# Reading a nanobody interface with YjjG, variant by variant

The starting design is a 125-residue nanobody against the bacterial pyrimidine 5'-nucleotidase YjjG. It sits with CDR3 spread across the target's helices, loops and a strand, supported by CDR1, CDR2 and part of the framework. All structures and binding outcomes here are computed, not measured.

Target sequence: MKTYRAILFDLFDTVVDFHAERLPQVRIGEQTLFSTSGVVYDVLREYAPHIAFDAFYDAFRESWRQIEARRKAELREYPSPVRFRRLLELLQLEALPEDVVERLVRAHMETWARGADLPEENRRLLVRARERFRLGLVSNFDHPPTARRILRDFGIHDLFETIVISAEVPWRKPHREIFFRALAPLGVSPREVLFVGDTFEADILGAKSIGMDAAWLNRRGEEVPDDGVDPDYVISRLDELAVVLGL

Starting nanobody: DVQLVESGGGLVQAGGSLRLSCAASGFTISSARMYWGRQAPGKGREWVSGIIFFIGTTAYASSVKGRFTISRDNAKNTLYLQMNNLKPEDTALYYCAKQLNDGSSENEDDFELYWGQGTQVTVSS

In silico complex, binder last:
């Protein structure tokens, strides 16, 4: 039986679930979607009242698409203000001062965080695991203060000895640098660590590439990808990790 | 080529029951975030219920909680909505939906839905 010294977790959709249905509803033509766009638009209108919502929404989506493409191509995180500066550029509002960008980011992130939920079984698992293992978080996320606020609001921030968020690195999973950034404060080798995450490429392939064991949280019940790399464990719920770890 | 086909609607007396079905194709229903929504005449579309991922975590709008039950049959790739104790205000076109951006949610700010054509439910007094 392999014994670990530390457990590293992905954050969103592994420890903390995201519920898009908790976001405001926004209507685009005949479509209704869950989105932060309406709240962001209400703030932007204070500075640019002549921009129609449809034009705003097109730029809102395009700014995200452009930044996401860069994240994927470069394995590099771009903090939330970068995306909202791009939004303003697309609307020809780049002359607005930086505190407007900060207001847009705040409106977006406060609204986005409404989707966060911590299942009680996940909390219980983390409390039990902390008694025997050193715990850490490794998150691909573009606004570190929001991630930390969510952790504090759920009362789990202090369970994690290290919290590594890609916007502060700035490399994203599966880039090896973000994993080593998490390992260094723990003083452990990758072989002594289990990484737990829901995203196969970022979490499982990433962890295995530097010699950690990996537990894939397969919440969707999908087949293991045919990548030539197998996770050491496959679980459907985070609390199944208690069996894996002998808790 | 995602497709969602609702059925099971109809006319029912207040206090009655109906079971709606949504046959899904082009994806695996248990790997998705799935929803029921409805649109009453002259009103916007509202979220009714959701079932999420393989484990099947469910949620309900307050107006239907305790009366409606979302479920699915993964082998048939079909979503269901059992509607009990129906009221005239439940009269609406009922749609099932799939969330399209079903990857990692960390940097997502907009969650587009693919909606079916809908099935009419009419509850008479």
């Amino acid at each position: 039986m392999k014994t670990y010294r530390a457990i590293l977790f992905d954050l969103f959709d592994t420890v903390v679930d995201f519920h898009a249905e908790r976001l405001p509803q926004v209507r685009i033509g005949e479509q209704t979607l869950f989105s932060t766009s309406g709240v962001v638009y209400d703030v932007l209108r204070e500075y640019a009242p002549h921009i129609a919502f449809d034009a705003f929404y097109d730029a809102f989506r395009e700014s995200w698409r452009q930044i996401e493409a860069r994240r994927k191509a470069e394995l590099r995180e771009y903090p939330s203000p970068v995306r909202f500066r791009r939004l303003l550029e697309l609307l020809q509002l780049e002359a607005l001062p930086e505190d407007v960008v900060e207001r847009l980011v705040r409106a977006h992130m406060e609204t986005w965080a409404r989707g966060a939920d911590l299942p009680e079984e996940n909390r219980r698992l983390l409390v039990r695991a902390r008694e025997r293992f050193r715990l850490g978080l490794v998150s691909n996320f573009d606004h570190p203060p929001t991630a930390r606020r969510i952790l504090r609001d759920f009362g789990i921030h202090d369970l994690f000895e290290t919290i590594v968020i890609s916007a502060e690195v700035p490399w994203r999973k599966p880039h090896r640098e973000i994993f080593f950034r998490a390992l260094a404060p723990l003083g452990v080798s990758p072989r002594e660590v289990l990484f737990v995450g829901d995203t196969f490429e970022a979490d499982i392939l990433g962890a295995k590439s530097i010699g950690m064991d990996a537990a894939w949280l397969n919440r969707r019940g999908e087949e293991v990808p045919d990548d030539g790399v197998d996770p050491d464990y496959v679980i459907s719920r985070l609390d199944e990790l208690a069996v894996v770890l002998g808790l | 080529d995602v497709q969602l086909v609702e059925s099971g609607g109809g006319l029912v007396q207040a206090g009655g029951s109906l079971r709606l079905s949504c046959a899904a194709s082009g994806f695996t229903i248990s790997s998705a975030r799935m929803y029921w929504g409805r649109q009453a005449p002259g009103k916007g579309r509202e979220w009714v219920s959701g079932i999420i991922f393989f484990i099947g975590t469910t949620a309900y709008a307050s107006s239907v909680k305790g009366r409606f039950t979302i479920s699915r049959d993964n082998a048939k790739n079909t979503l269901y909505l059992q509607m009990n104790n129906l009221k005239p205000e439940d009269t609406a076109l009922y749609y099932c939906a799939k969330q399209l951006n079903d990857g990692s949610s960390e940097n997502e700010d907009d969650f587009e839905l693919y909606w079916g054509q809908g099935t009419q439910v009419t509850v008479s007094s």

Numbering runs sequentially along each chain, without an antibody scheme. In CDR3, binder F111 lies against target F18, A20, L23 and F34, while binder D109 forms salt bridges with target R61 and R83. In CDR2, binder F53 and F54 rest on the target loop from R219 to G221. Each variant is built on the incumbent, the best design so far, and compared with it.

## 1. F53G

In summary, F53G is a predicted setback. The CDR2 phenylalanine lies against target R219 and R220, whereas glycine only grazes R219. Arginine offers a ring a broad surface to rest on, and losing that contact probably hurts, as may glycine's extra flexibility. F53 stays.

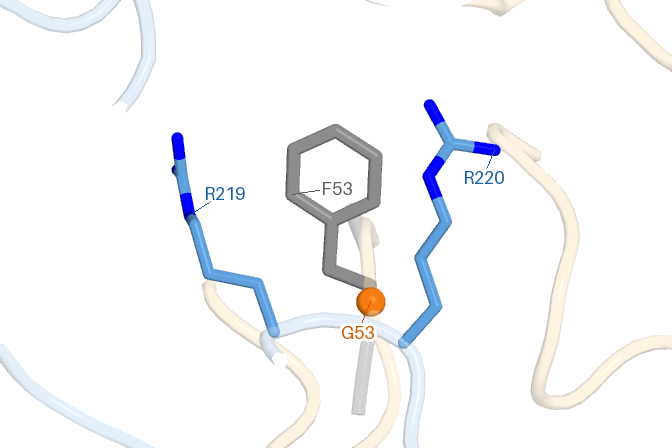
F53G beside target R219 and R220, with the old side chain in gray, the new residue in orange and target residues in blue. In every panel, a dashed line is a polar contact in that particular model; some don't hold up in repeat predictions, and the text doesn't count them.

## 2. S30I

For the S30I variant, the predicted affinity holds steady. Serine and isoleucine alike only brush target R220 from this CDR1 position, so the added hydrophobic bulk seems to find little to cover. The replacement is not kept.

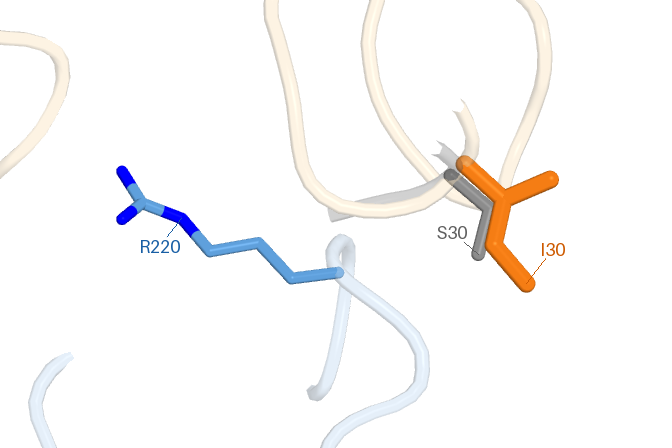
S30I beside target R220.

## 3. N107Q

Under N107Q, the interface is expected to become neither stronger nor weaker. Both CDR3 residues contact target R71 and D142 and hydrogen-bond to W64 through their own backbone. The longer glutamine exchanges a bond to the target's D142 backbone for bonds to E77 and the N140 backbone. Meanwhile, binder S105 loses its bond to target D13, so gains and losses may cancel. The incumbent stands.

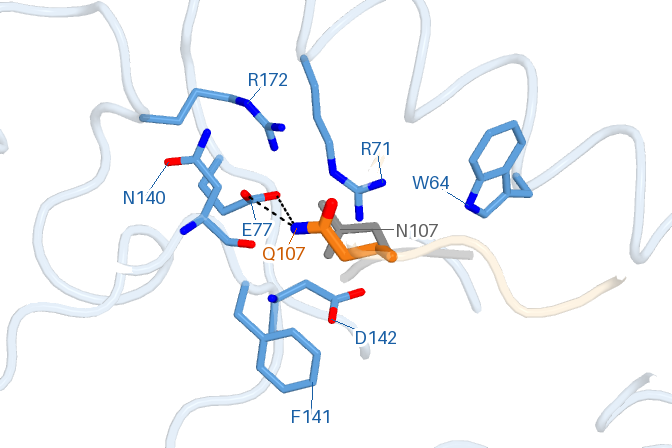
N107Q among target W64, R71, E77, N140 and D142.

## 4. F111I

Variant F111I, modelled against the target, shows a large loss in affinity. Isoleucine preserves this CDR3 position's backbone bond with target F34 and its packing against A20 and F34, but no longer reaches F18 or L23. It is probably too small for this hydrophobic patch.

Elsewhere, binder D102 and D109 lose salt bridges to target R220 and R61, respectively, while binder E112 gains one to R61 and binder N107 gains a hydrogen bond to target D142. F111 stays.

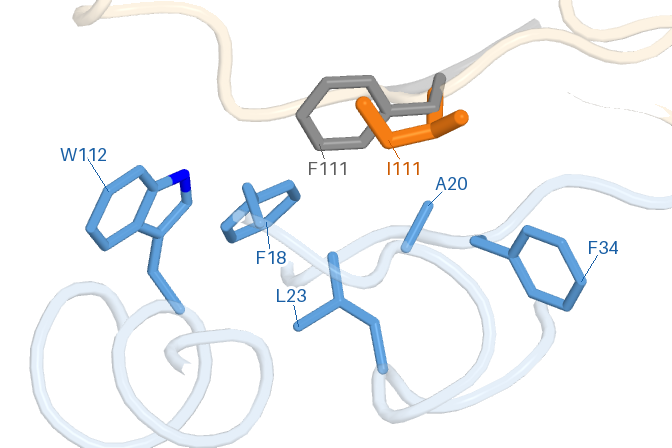
F111I with target F18, A20, L23, F34 and W112.

## 5. F53R

Predicted binding with F53R worsens sharply. No reliable bound arrangement emerges, so there are no new contacts to interpret. The original CDR2 ring sits against target R219 and R220, and a positive charge there would plausibly be repelled. The replacement is dropped.

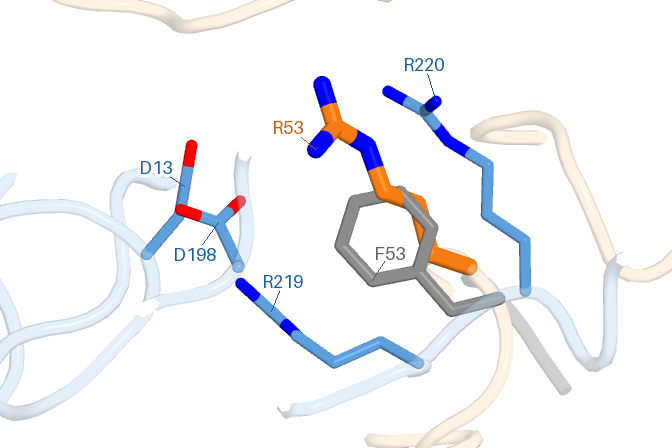
F53R with target D13, D198, R219 and R220.

## 6. Q99D

The computed effect of Q99D on binding is negative. In CDR3, glutamine makes only glancing contact with target A20, and aspartate has no consistent partner, so direct contacts explain little. The cost may be indirect: binder D102 loses its salt bridge to target R220, and binder S105 switches its hydrogen bond from target D13 to E68. The incumbent is unchanged.

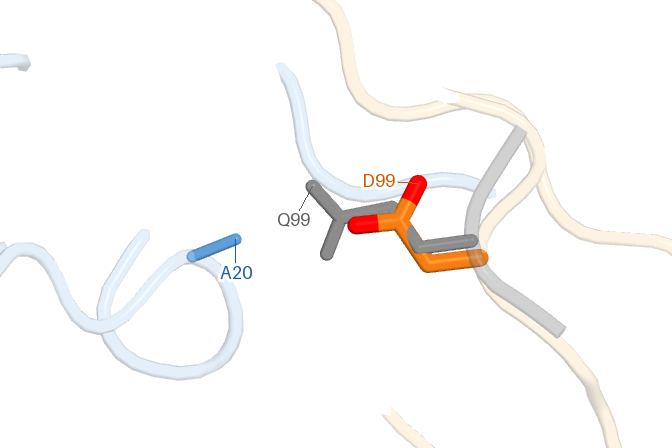
Q99D beside target A20.

## 7. L113Y

In summary, L113Y is a major predicted setback. The CDR3 leucine rests against target F34, but the tyrosine variant cannot be placed with confidence. A larger, rigid ring with a polar tip may fit poorly there, though no contacts are available to confirm it. L113 stays.

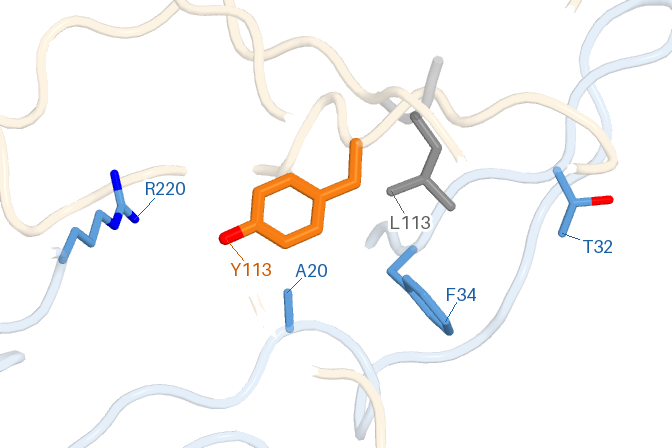
L113Y with target A20, T32, F34 and R220.

## 8. I52F

For the I52F variant, the predicted affinity improves. Isoleucine at this CDR2 position scarcely reaches target H19, while phenylalanine lies against both H19 and E21. The ring appears to fill space that the shorter side chain leaves open.

The framework gains hydrogen bonds too, from the backbone of binder R45 to target Q25 and from binder W47 to the backbone of target E21. This variant becomes the incumbent.

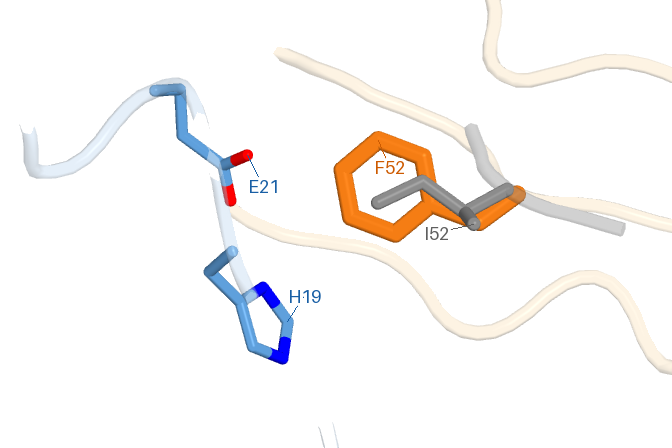
I52F beside target H19 and E21.

## 9. N107Q with F52 in place

Under N107Q, the interface is now expected to become stronger. In this incumbent, asparagine already bonds to target E77. Glutamine retains that bond and the contacts with W64, R71 and D142, again trading the target's D142 backbone for that of N140.

Binder W47 gains a backbone hydrogen bond to target Q25 and binder D110 settles against target S35, while binder E106 loses contact with target N140. This time no bond is lost at binder S105, which may help explain the different outcome. A replacement's value can depend on its background, and N107Q now joins I52F in the incumbent.

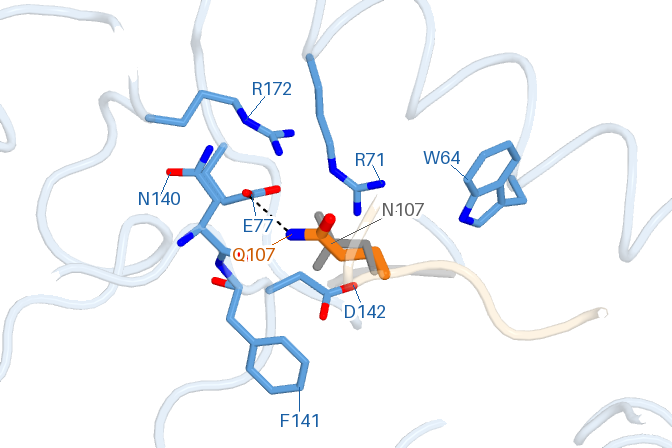
N107Q with target W64, R71, E77, N140, D142 and R172.

## 10. I55D and F111Y

Modelled binding with I55D and F111Y worsens. In CDR2, aspartate keeps contact with target R237 but forms no salt bridge and loses S236. In CDR3, tyrosine preserves the phenylalanine's contacts and adds a hydrogen bond to target W112.

Binder W47 and D109 lose backbone hydrogen bonds to target Q25 and S35, respectively, and binder D110 loses its packing against S35. Either replacement, or both, could be responsible for the decline, and neither is kept.

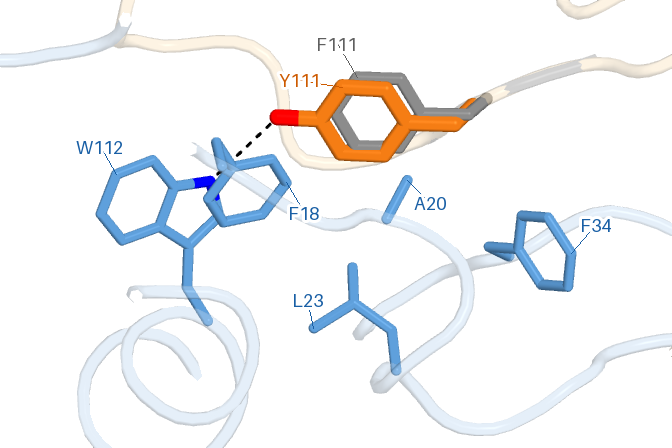
F111Y among target F18, A20, L23, F34 and W112.

## 11. G103N

The predicted effect of G103N on binding is neutral. This CDR3 glycine only skims target R220, and asparagine finds no lasting contact. The added amide seems tolerated but unused, so G103 stays.

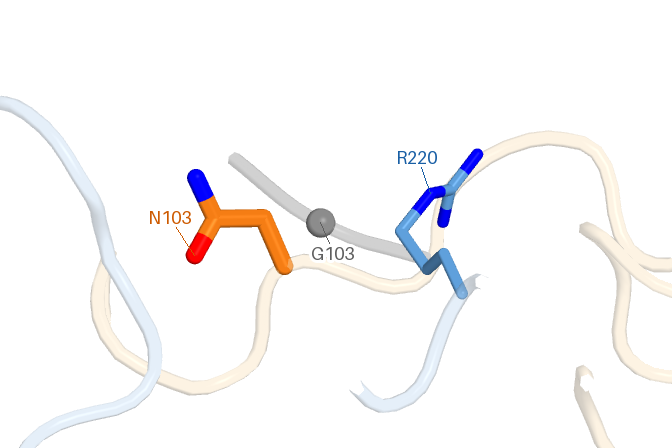
G103N near target R220.

## 12. D109I

In short, predicted binding suffers a setback with D109I. The CDR3 aspartate has a salt bridge with target R83 and backbone hydrogen bonds to S35 and T36. Isoleucine fits against target F60, W64, R83 and H108 but makes none of those polar links.

Binder D110 and W47 also lose hydrogen bonds to target S35 and Q25, respectively. Despite the aromatic surroundings, hydrophobic contact apparently cannot replace this polar network. D109 stays.

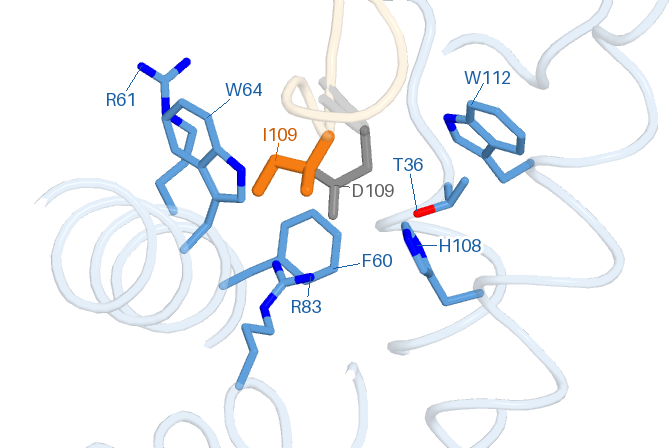
D109I among target T36, F60, W64, R83 and H108.

## 13. F54E

For the F54E variant, the computed affinity declines. Glutamate keeps CDR2's backbone bond with target R219 and its contact with R220, but loses G221 and S236. Binder I55 also comes away from S236. No salt bridge forms with the nearby arginines, suggesting that packing matters more here than opposite charge. The replacement is dropped.

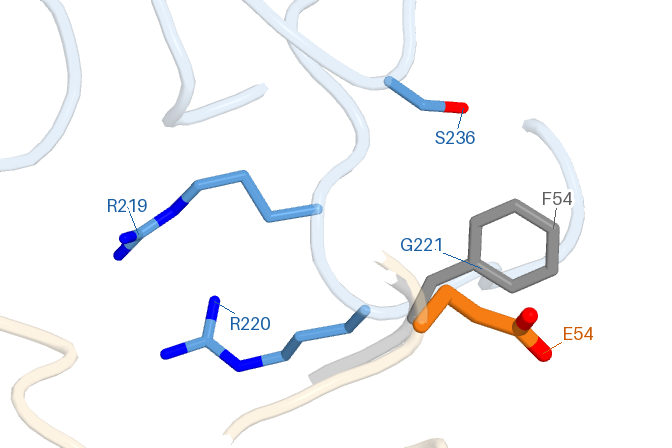
F54E beside target R219, R220, G221 and S236.

## 14. F54I and Q99M

Under F54I and Q99M, the interface is predicted to become stronger. In CDR2, isoleucine preserves the backbone bond with target R219 and lies along R219, R220 and G221, giving up S236. Binder S31 also gains contact with R220.

In CDR3, methionine reaches target F34, where glutamine only grazed A20. Both nonpolar side chains plausibly suit their surroundings, but neither is tested alone, so the credit belongs to the pair. Both are carried forward.

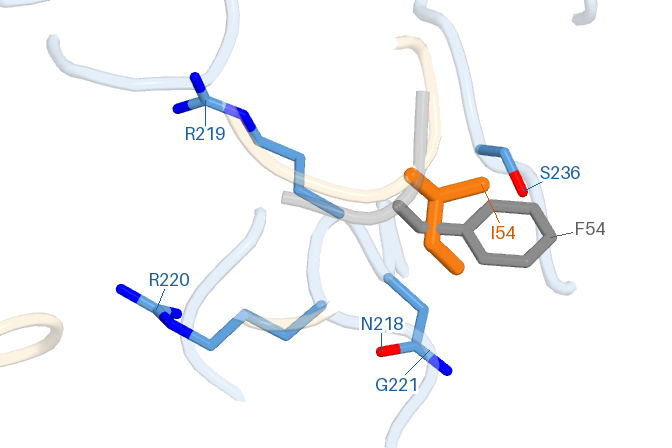
F54I with target N218, R219, R220, G221 and S236.

## The resulting design and what YjjG wants

The best design overall carries I52F, F54I, Q99M and N107Q. Its predicted binding is far better than the starting design's, and its interface is modelled with confidence.

Final nanobody: DVQLVESGGGLVQAGGSLRLSCAASGFTISSARMYWGRQAPGKGREWVSGIFFIIGTTAYASSVKGRFTISRDNAKNTLYLQMNNLKPEDTALYYCAKMLNDGSSEQEDDFELYWGQGTQVTVSS

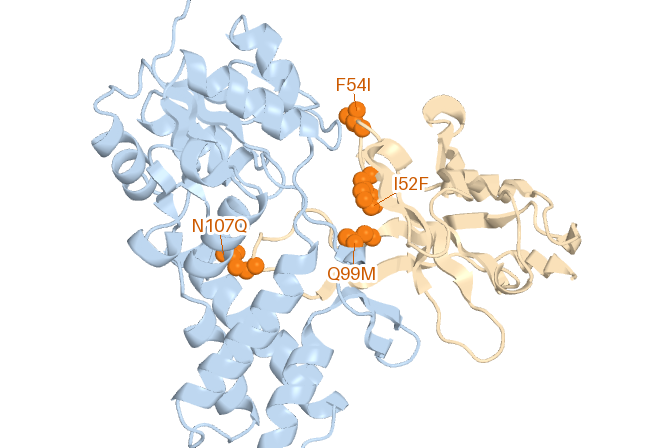
The whole final complex, with the target in pale blue, the binder in pale orange and side chains that differ from the start as orange spheres.

The predictions favor hydrophobic coverage around target F34: phenylalanine at binder position 111, leucine at 113 and, in combination with I54, methionine at 99. In CDR2, they favor aromatic rings at 52 and 53, facing target H19/E21 and R219/R220, respectively, with nonpolar side chains at 54 and probably 55. The polar stretch of CDR3 does best with aspartate at 109, paired with target R83, and glutamine at 107 once F52 is present.

They disfavor glycine or arginine at binder position 53, isoleucine at 109 or 111, tyrosine at 113, and the acidic replacements tried at 54 and 99. Replacements at the peripheral positions 30 and 103 make little difference. Overall, the predictions favor close, well-sized packing that leaves CDR3's polar anchors intact, and a nearby target arginine is not reason enough to add a negative charge.